Design review of a minibinder against an archaeal uL30-like protein

The binder covered a surface made mostly of loops, where basic side chains lay among prolines, hydrophobic residues and exposed backbone. The target was the large ribosomal subunit protein uL30-like ferredoxin-like fold domain-containing protein from a Candidatus Woesearchaeota archaeon.

Target sequence: MEEAQKKKEPEKPKQAKDGKKIAVVKVRGNINITRDARKTMEMLKLIRPNQCAVIDDTQDNLGMVMKIKDYVTWGEISDDVRKELQKRRQSSGKKVISYSLNPPRKGYGRKGVKMPFSKKGALGDRKEKINDLIKRML

Starting binder, 93 residues: GPEERKKLYEEQIEELKKFLDLIKEKGPNKLYVEKENVVLMSSENEDGVVIQIELAGFPIYYIDAENKEEAIKKLKEFIEAFIEYLKNFLKNQ

This is the structural model for those sequences.
């Protein structure tokens, strides 16, 4: 509890300033996607699975992410990984930067081997662990 | 119902077989197929090949392979296993 409270208390003054970026990765294709989620995906330039949007850490942007939380995984992207994306991948969009990534080596799961018909998804906020995922998709 | 589910599974198998042929024909890099009930992707980089398989009604499945030959083998094995699974599922309906 103390570690979680300390992380929350100092979390934003230094790291969340104008330079902070969130990576949002589309985990699933459009099978059974709702109309509202599809519209939000279009605004974020997340059209195909494995596309990654890099957006500012703002309340409005986080609101959009919450609308699609059942389809994406996200977290704070480090400067190093962001620069590697720019170097290796052609970005799209001018207002929202989006990259087309490979499917991740070993899938999106947090703990294990993916089996045929496994029910394991890897949705939601990964915090800084989003960087490990993106590296497997380069 | 059961008839609708059988038709769905047959369509999924057909798309999987088409995707296997597509990999054989064009190679595994930057392939993308999206239909109402199926999303299939494959990509190739210095580390190998990844195939992403989304079938409505099933969890997303990923195939990791070192090269095109292994990707073809693993996808063929997946298709055969999927067909066998569905035969058993439908028999128990």
């Amino acid at each position: 509890m103390e570690e979680a409270q300390k992380k929350k208390e100092p979390e934003k003054p230094k790291q969340a300033k104008d330079g902070k970026k969130i990576a949002v990765v589309k985990v699933r294709g459009n099978i059974n996607i709702t109309r509202d989620a599809r519209k939000t995906m279009e605004m974020l330039k997340l059209i195909r699975p494995n596309q990654c949007a890099v957006i500012d850490d703002t309340q409005d942007n986080l609101g959009m992410v919450m609308k699609i939380k059942d389809y994406v995984t996200w977290g704070e992207i480090s400067d190093d990984v962001r620069k590697e994306l720019q170097k290796r991948r052609q970005s799209s969009g001018k207002k929202v930067i989006s990259y087309s990534l490979n499917p991740p080596r070993k899938g999106y799961g947090r703990k294990g081997v993916k089996m045929p018909f496994s029910k394991k998804g890897a949705l939601g906020d990964r915090k800084e662990k989003i960087n490990d995922l993106i590296k497997r998709m380069l | 119902g059961p008839e609708e589910r059988k038709k769905l599974y047959e369509e999924q198998i057909e798309e999987l077989k088409k995707f296997l042929d597509l990999i054989k024909e064009k190679g595994p890099n930057k392939l993308y197929v999206e239909k109402e009930n199926v999303v299939l992707m494959s990509s190739e980089n210095e580390d190998g090949v990844v195939i992403q398989i989304e079938l409505a009604g099933f969890p997303i499945y990923y195939i990791d392979a070192e090269n095109k030959e292994e990707a073809i083998k693993k996808l063929k094995e997946f298709i055969e296993a999927f067909i066998e699974y569905l035969k058993n599922f439908l028999k128990n309906q």

All structures and effects on binding described here came from computation, not experiment.

The binder faced the target with four strands and their adjoining loops. Its E34 and E54 hydrogen-bonded to the target's R28–I31 loop, while its V50, Q52, Y62 and D64 met the target's P103–Y108 loop. Each variant made one substitution in the incumbent, the best binder up to that point.

1. When S43N was introduced into the starting design, predicted binding held steady. On strand 2, serine had hydrogen-bonded to target N102, whereas asparagine rested against target P103. The exchange appeared roughly even, and serine stayed.

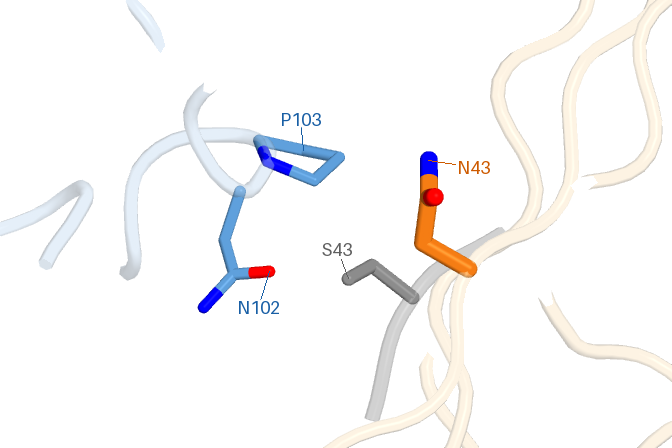
S43N beside target N102 and P103, with the old side chain gray, the new one orange and target residues blue. These views use one predicted model apiece and draw its polar contacts as dashes; some don't hold up in repeat predictions, and the text doesn't count them.

2. The effect of Y62K was to reduce modelled engagement relative to the incumbent. The strand 4 tyrosine had lain against target P103, G107 and Y108. The variant could not be placed reliably, so a mismatch between lysine and this basic loop remained conjecture.

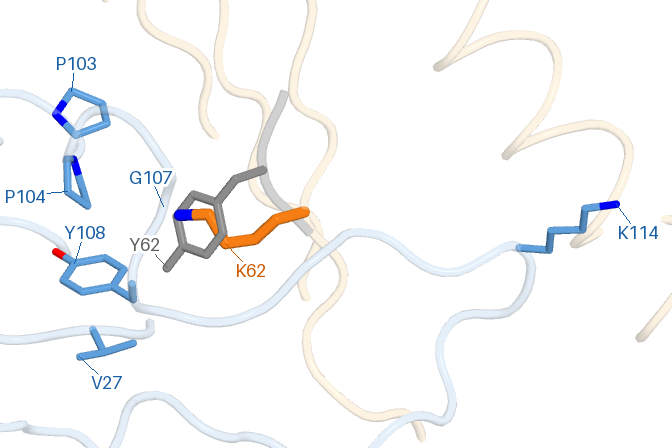
Y62K with target P103, G107, Y108 and K114.

3. Variant S43V matched the incumbent in predicted affinity and was not kept. Like asparagine, valine exchanged the hydrogen bond to target N102 for contact with target P103, suggesting that the serine hydroxyl was dispensable here.

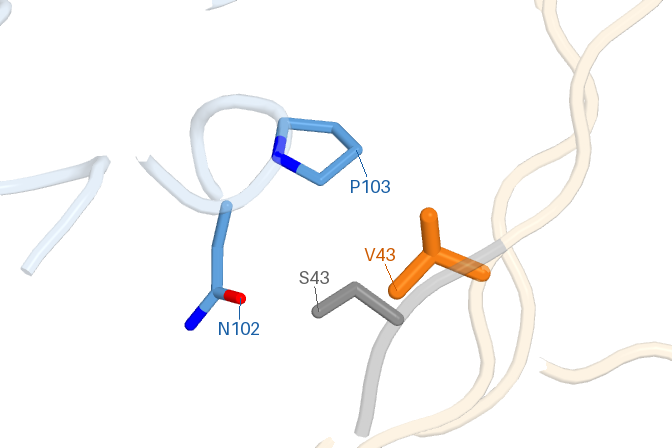
S43V with target N102 and P103.

4. For Y62I, computed binding improved, and the variant became the incumbent. Isoleucine kept only target G107 of tyrosine's partners. Elsewhere, binder E54 and A56 gained contact with target I31, although binder S43 lost its hydrogen bond. A smaller, still uncharged side chain may have let the sheet settle more favorably.

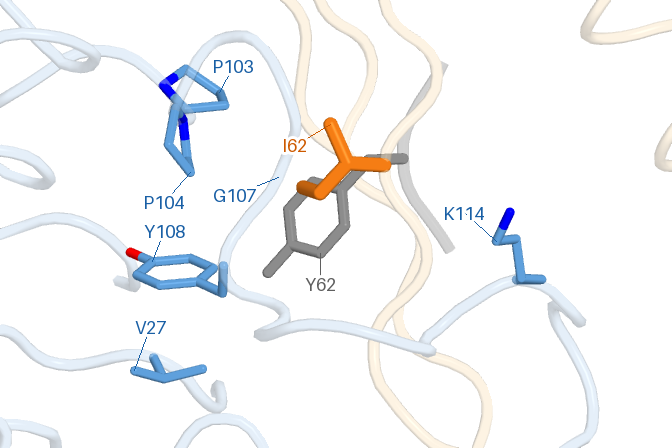
Y62I with target P103, G107 and Y108.

5. When Y61D was introduced into the incumbent, predicted binding declined. The strand 4 tyrosine had packed against target M115 and P116, while aspartate only grazed target V113 and K114. A short, charged group was probably a poor replacement for a ring on that nonpolar patch.

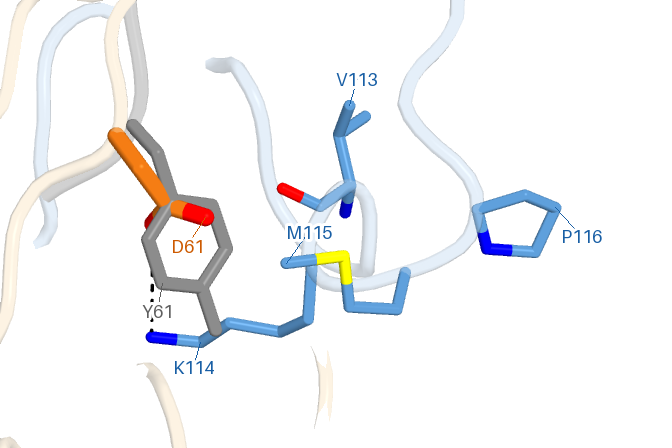
Y61D with target V113, K114, M115 and P116.

6. I60V had the effect of lowering modelled engagement. This loop isoleucine had made only glancing contact with target V27 and R28, and valine met target V113 instead. Binder E34, Q52 and E54 each lost an interaction, so the cost may have been spread across the interface.

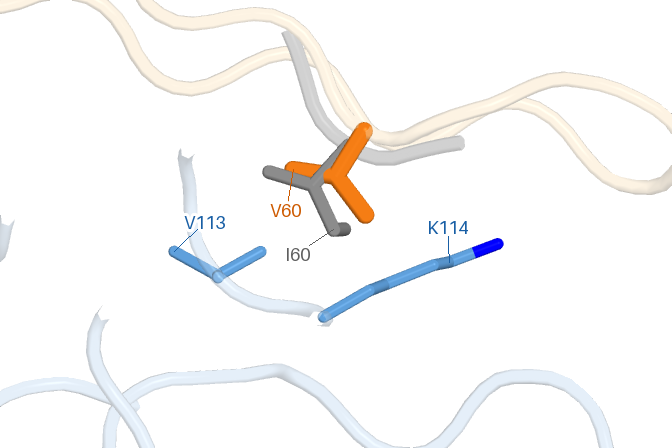
I60V with target V113 and K114, the old binder laid onto the new pose.

7. Variant D64E had lower predicted affinity than the incumbent. Both acids, on strand 4, touched target R105 and hydrogen-bonded to the backbone of target K106. Contacts elsewhere were both gained and lost, leaving no clear explanation.

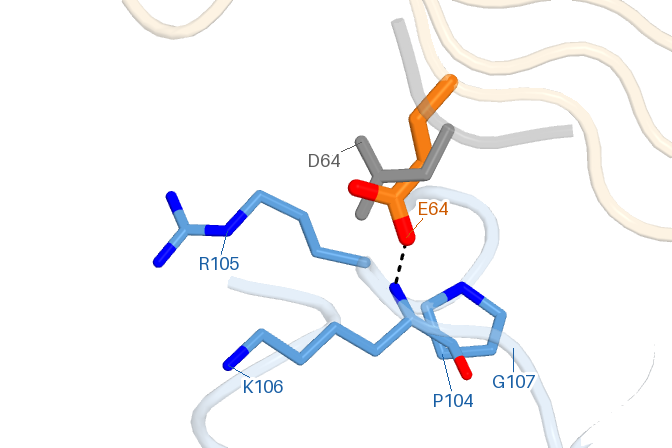
D64E with target R105 and K106.

8. With A56M, computed binding improved on the incumbent, and methionine was carried forward. This loop position touched target I31 before and after, but the longer nonpolar chain plausibly covered it better. Binder I60 also settled against target V27 and R28, and binder Y61 reached target V113.

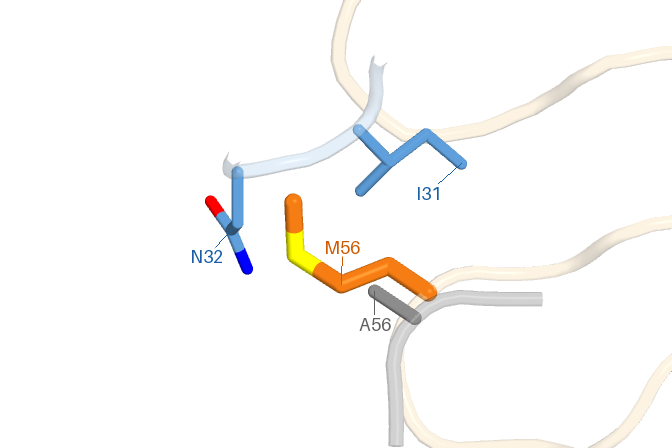
A56M with target I31 and N32.

9. When E54L was introduced, predicted binding fell sharply. The strand 3 glutamate had contacted target R28 and I31 and hydrogen-bonded to the backbone of target G29. Leucine, whose side chain cannot form that bond, met target P49 instead, and binder E34 lost its bonds to target N30. The loop seemed to need a polar partner here.

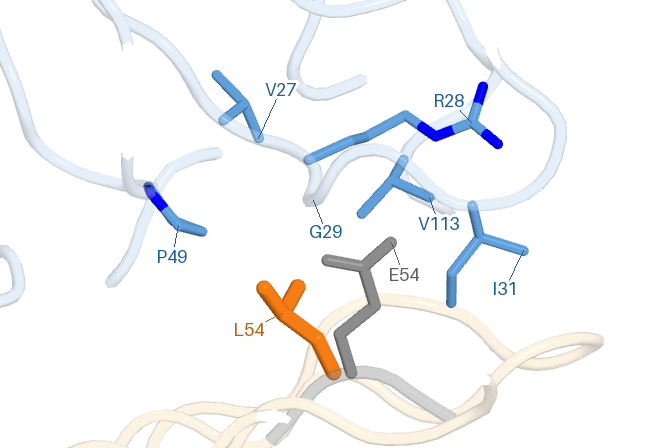
E54L with target R28, G29, I31 and P49.

10. The effect of F78Y was weaker modelled engagement. Neither residue, on helix 2, touched the target consistently, though binder P59 lost contact with target F117. Any influence of the added hydroxyl was presumably indirect.

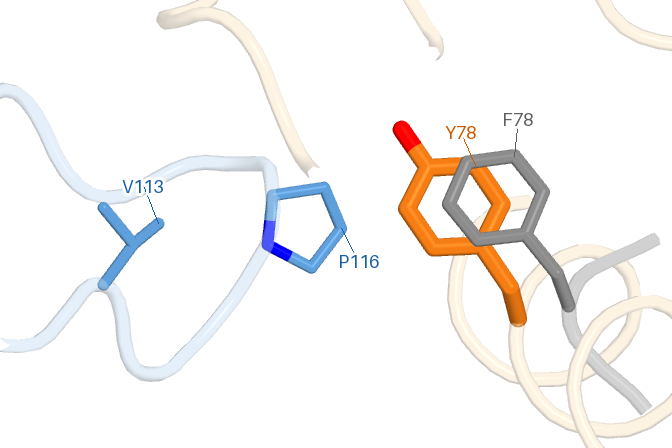
F78Y with target V113 and P116.

11. Variant Q52I fell far below the incumbent in predicted affinity. From strand 3, glutamine had hydrogen-bonded to target N50 and the backbone of target V27 while resting on target P103. The variant gave no dependable bound structure, but isoleucine's inability to make those bonds was a likely cause.

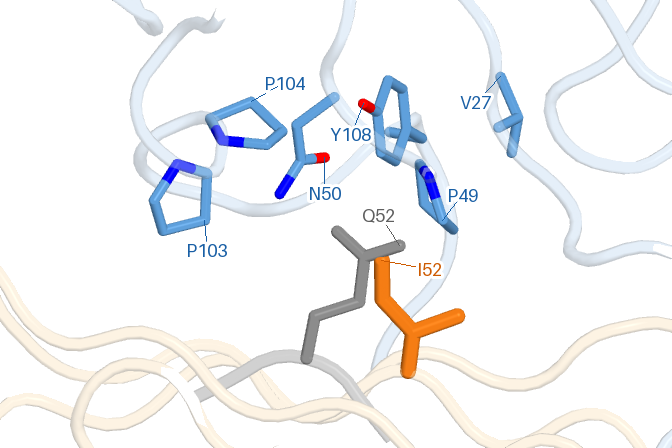
Q52I with target V27, N50 and P103.

12. For N45Y, computed binding improved greatly, giving a new incumbent. The strand 2 asparagine had only brushed target N102 and L138. Tyrosine packed against target N102, R105 and M137 and hydrogen-bonded to the backbone of target P103 and R136. Its ring apparently filled unused space while carrying a hydroxyl to the backbone. Binder S43 and Q52 also gained hydrogen bonds, to target N102 and Y108 respectively.

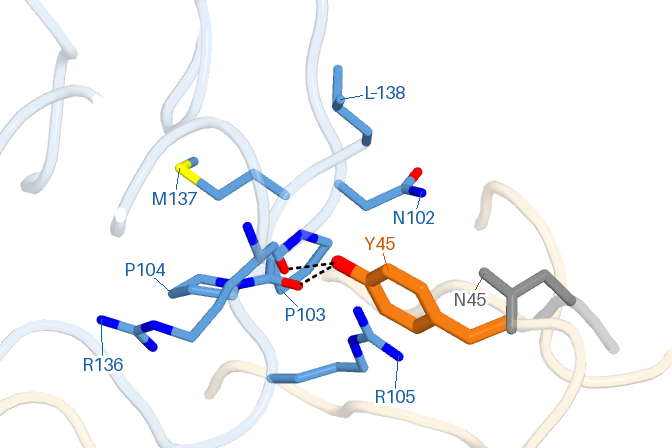
N45Y with target N102, P103, R105, R136 and M137.

13. When M56Y was introduced, predicted binding stayed about level, and methionine remained. Tyrosine kept the contact with target I31 and added target N32. Covering I31 seemed to be what counted, with little to gain from further bulk.

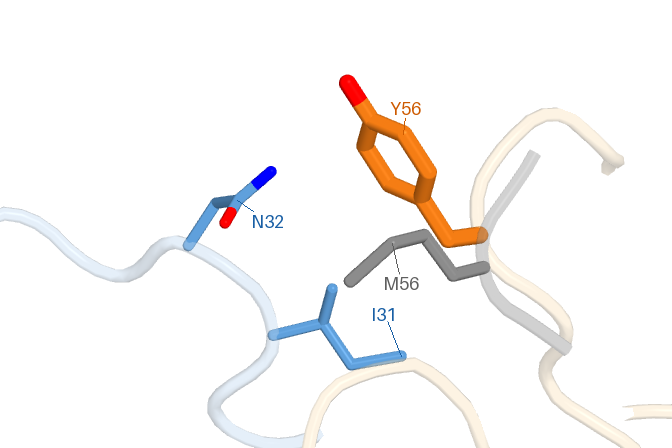
M56Y with target I31 and N32.

14. E34N greatly reduced modelled engagement relative to the incumbent. The strand 1 glutamate had hydrogen-bonded to both the side chain and backbone of target N30. The shorter, neutral asparagine held no lasting contact and the binder shifted, suggesting that glutamate had served as an anchor.

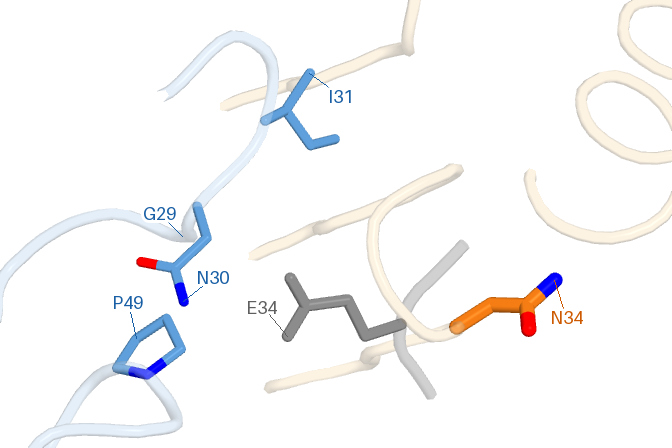
E34N with target G29, N30 and I31.

15. Variant Y32E showed a large drop in predicted affinity. The strand 1 tyrosine had lain against target R48, and glutamate formed a salt bridge with it. That pairing apparently could not make up for the lost ring packing, or for hydrogen bonds lost by binder E34 and Q52.

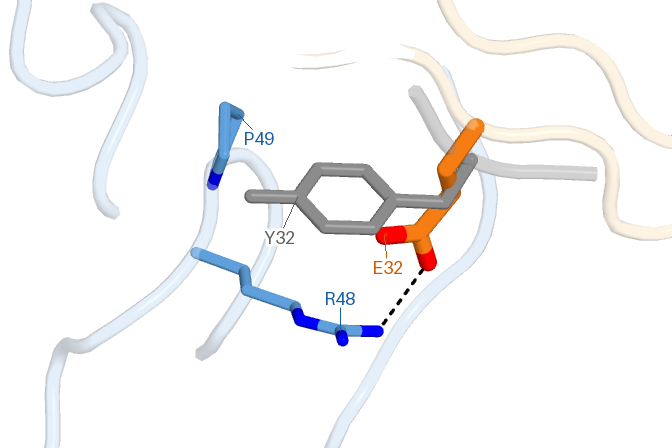
Y32E with target R48 and P49.

16. With Q52V, computed binding deteriorated severely. Valine still touched target P103 but lacked glutamine's hydrogen bonds to target V27, N50 and Y108. Together with Q52I, this pointed to a polar network that nonpolar packing could not replace.

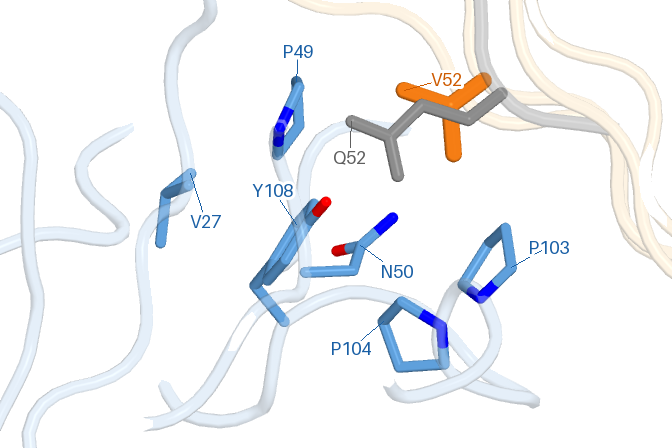
Q52V with target V27, N50, P103 and Y108.

17. When V39Y was introduced, predicted binding declined steeply. On strand 2, tyrosine kept valine's contacts with target I31 and P49, added target G29 and bonded to the backbone of target N30. However, binder E34 lost its bonds to that asparagine, and binder Q52 its bond to target V27. The ring probably displaced better interactions than it supplied.

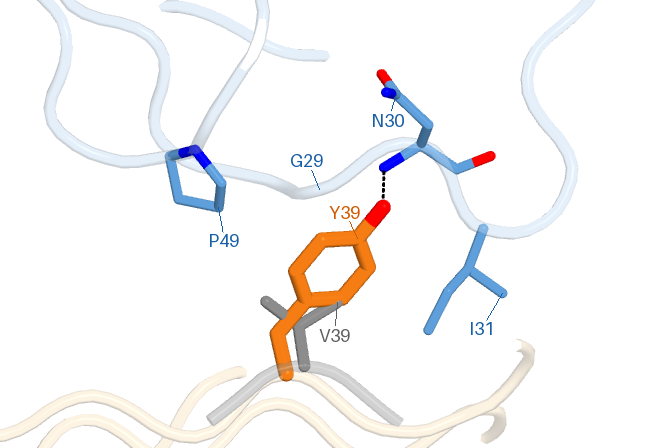
V39Y with target G29, N30, I31 and P49.

18. The effect of I60T was reduced modelled engagement. Isoleucine by then packed against target V27, R28 and F117, whereas threonine only skimmed V27 and F117. Since valine had also fared worse, lost size seemed a likelier common cause than added polarity.

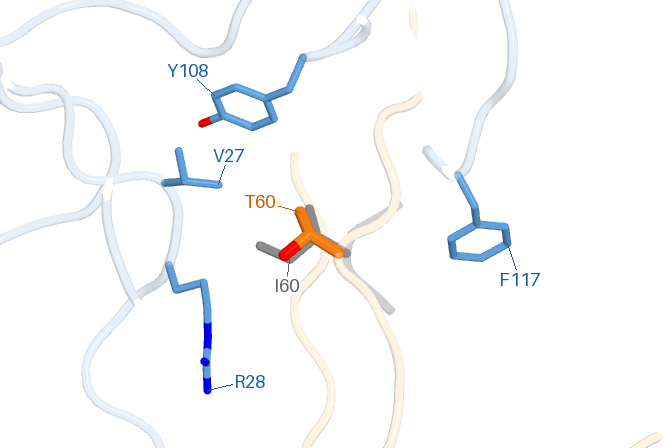
I60T with target V27, R28 and F117.

19. Variant V50I had far lower predicted affinity than the incumbent. The strand 3 valine had fitted against target P103, P104 and R105, and isoleucine lost P104. Binder Y45 also parted from target M137, and binder Q52 from target Y108, as though one extra carbon had crowded a snug site.

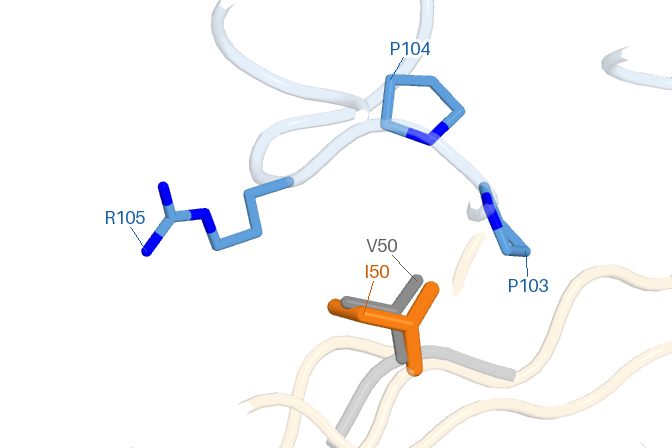
V50I with target P103, P104 and R105.

The best design overall was variant 12, which combined N45Y, A56M and Y62I. It was predicted to bind far better than the starting design, and its interface was modelled with confidence.

Final binder: GPEERKKLYEEQIEELKKFLDLIKEKGPNKLYVEKENVVLMSSEYEDGVVIQIELMGFPIYIIDAENKEEAIKKLKEFIEAFIEYLKNFLKNQ

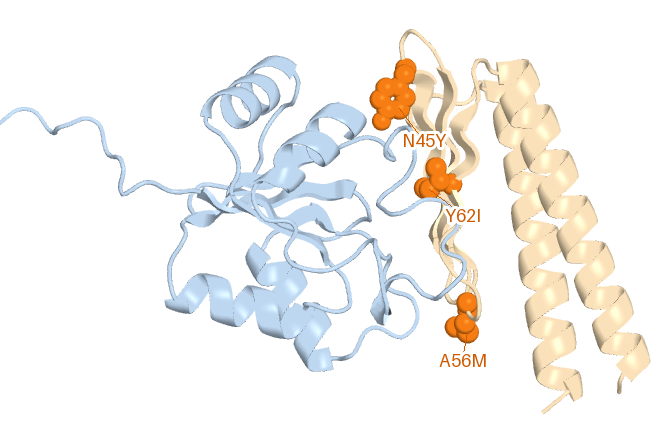
The final complex, with the target pale blue, the binder pale orange and side chains that differ from the start as orange spheres.

The predictions favored a binder that anchored the target's loops through hydrogen bonds to their backbone. Binder E34 and E54 supplied long acidic side chains for target N30 and G29, and binder Q52 supplied an amide linking target V27, N50 and Y108. The largest gain came from tyrosine at binder position 45, which combined packing with bonds to the backbone of target P103 and R136.

Around those anchors, the models preferred carefully sized side chains on the binder: valine at 39 and 50, methionine or tyrosine at 56 over target I31, and isoleucine at 60 and 62. Tyrosine did better than an acid at both 32 and 61.

The predictions argued against shortening the anchors or making them nonpolar, enlarging the two valines, or trimming binder I60. They also disfavored lysine at binder position 62, a longer acid at 64 and tyrosine at 78. A new salt bridge or hydrogen bond brought no predicted benefit when the bonds of binder E34 and Q52 were disrupted along with it.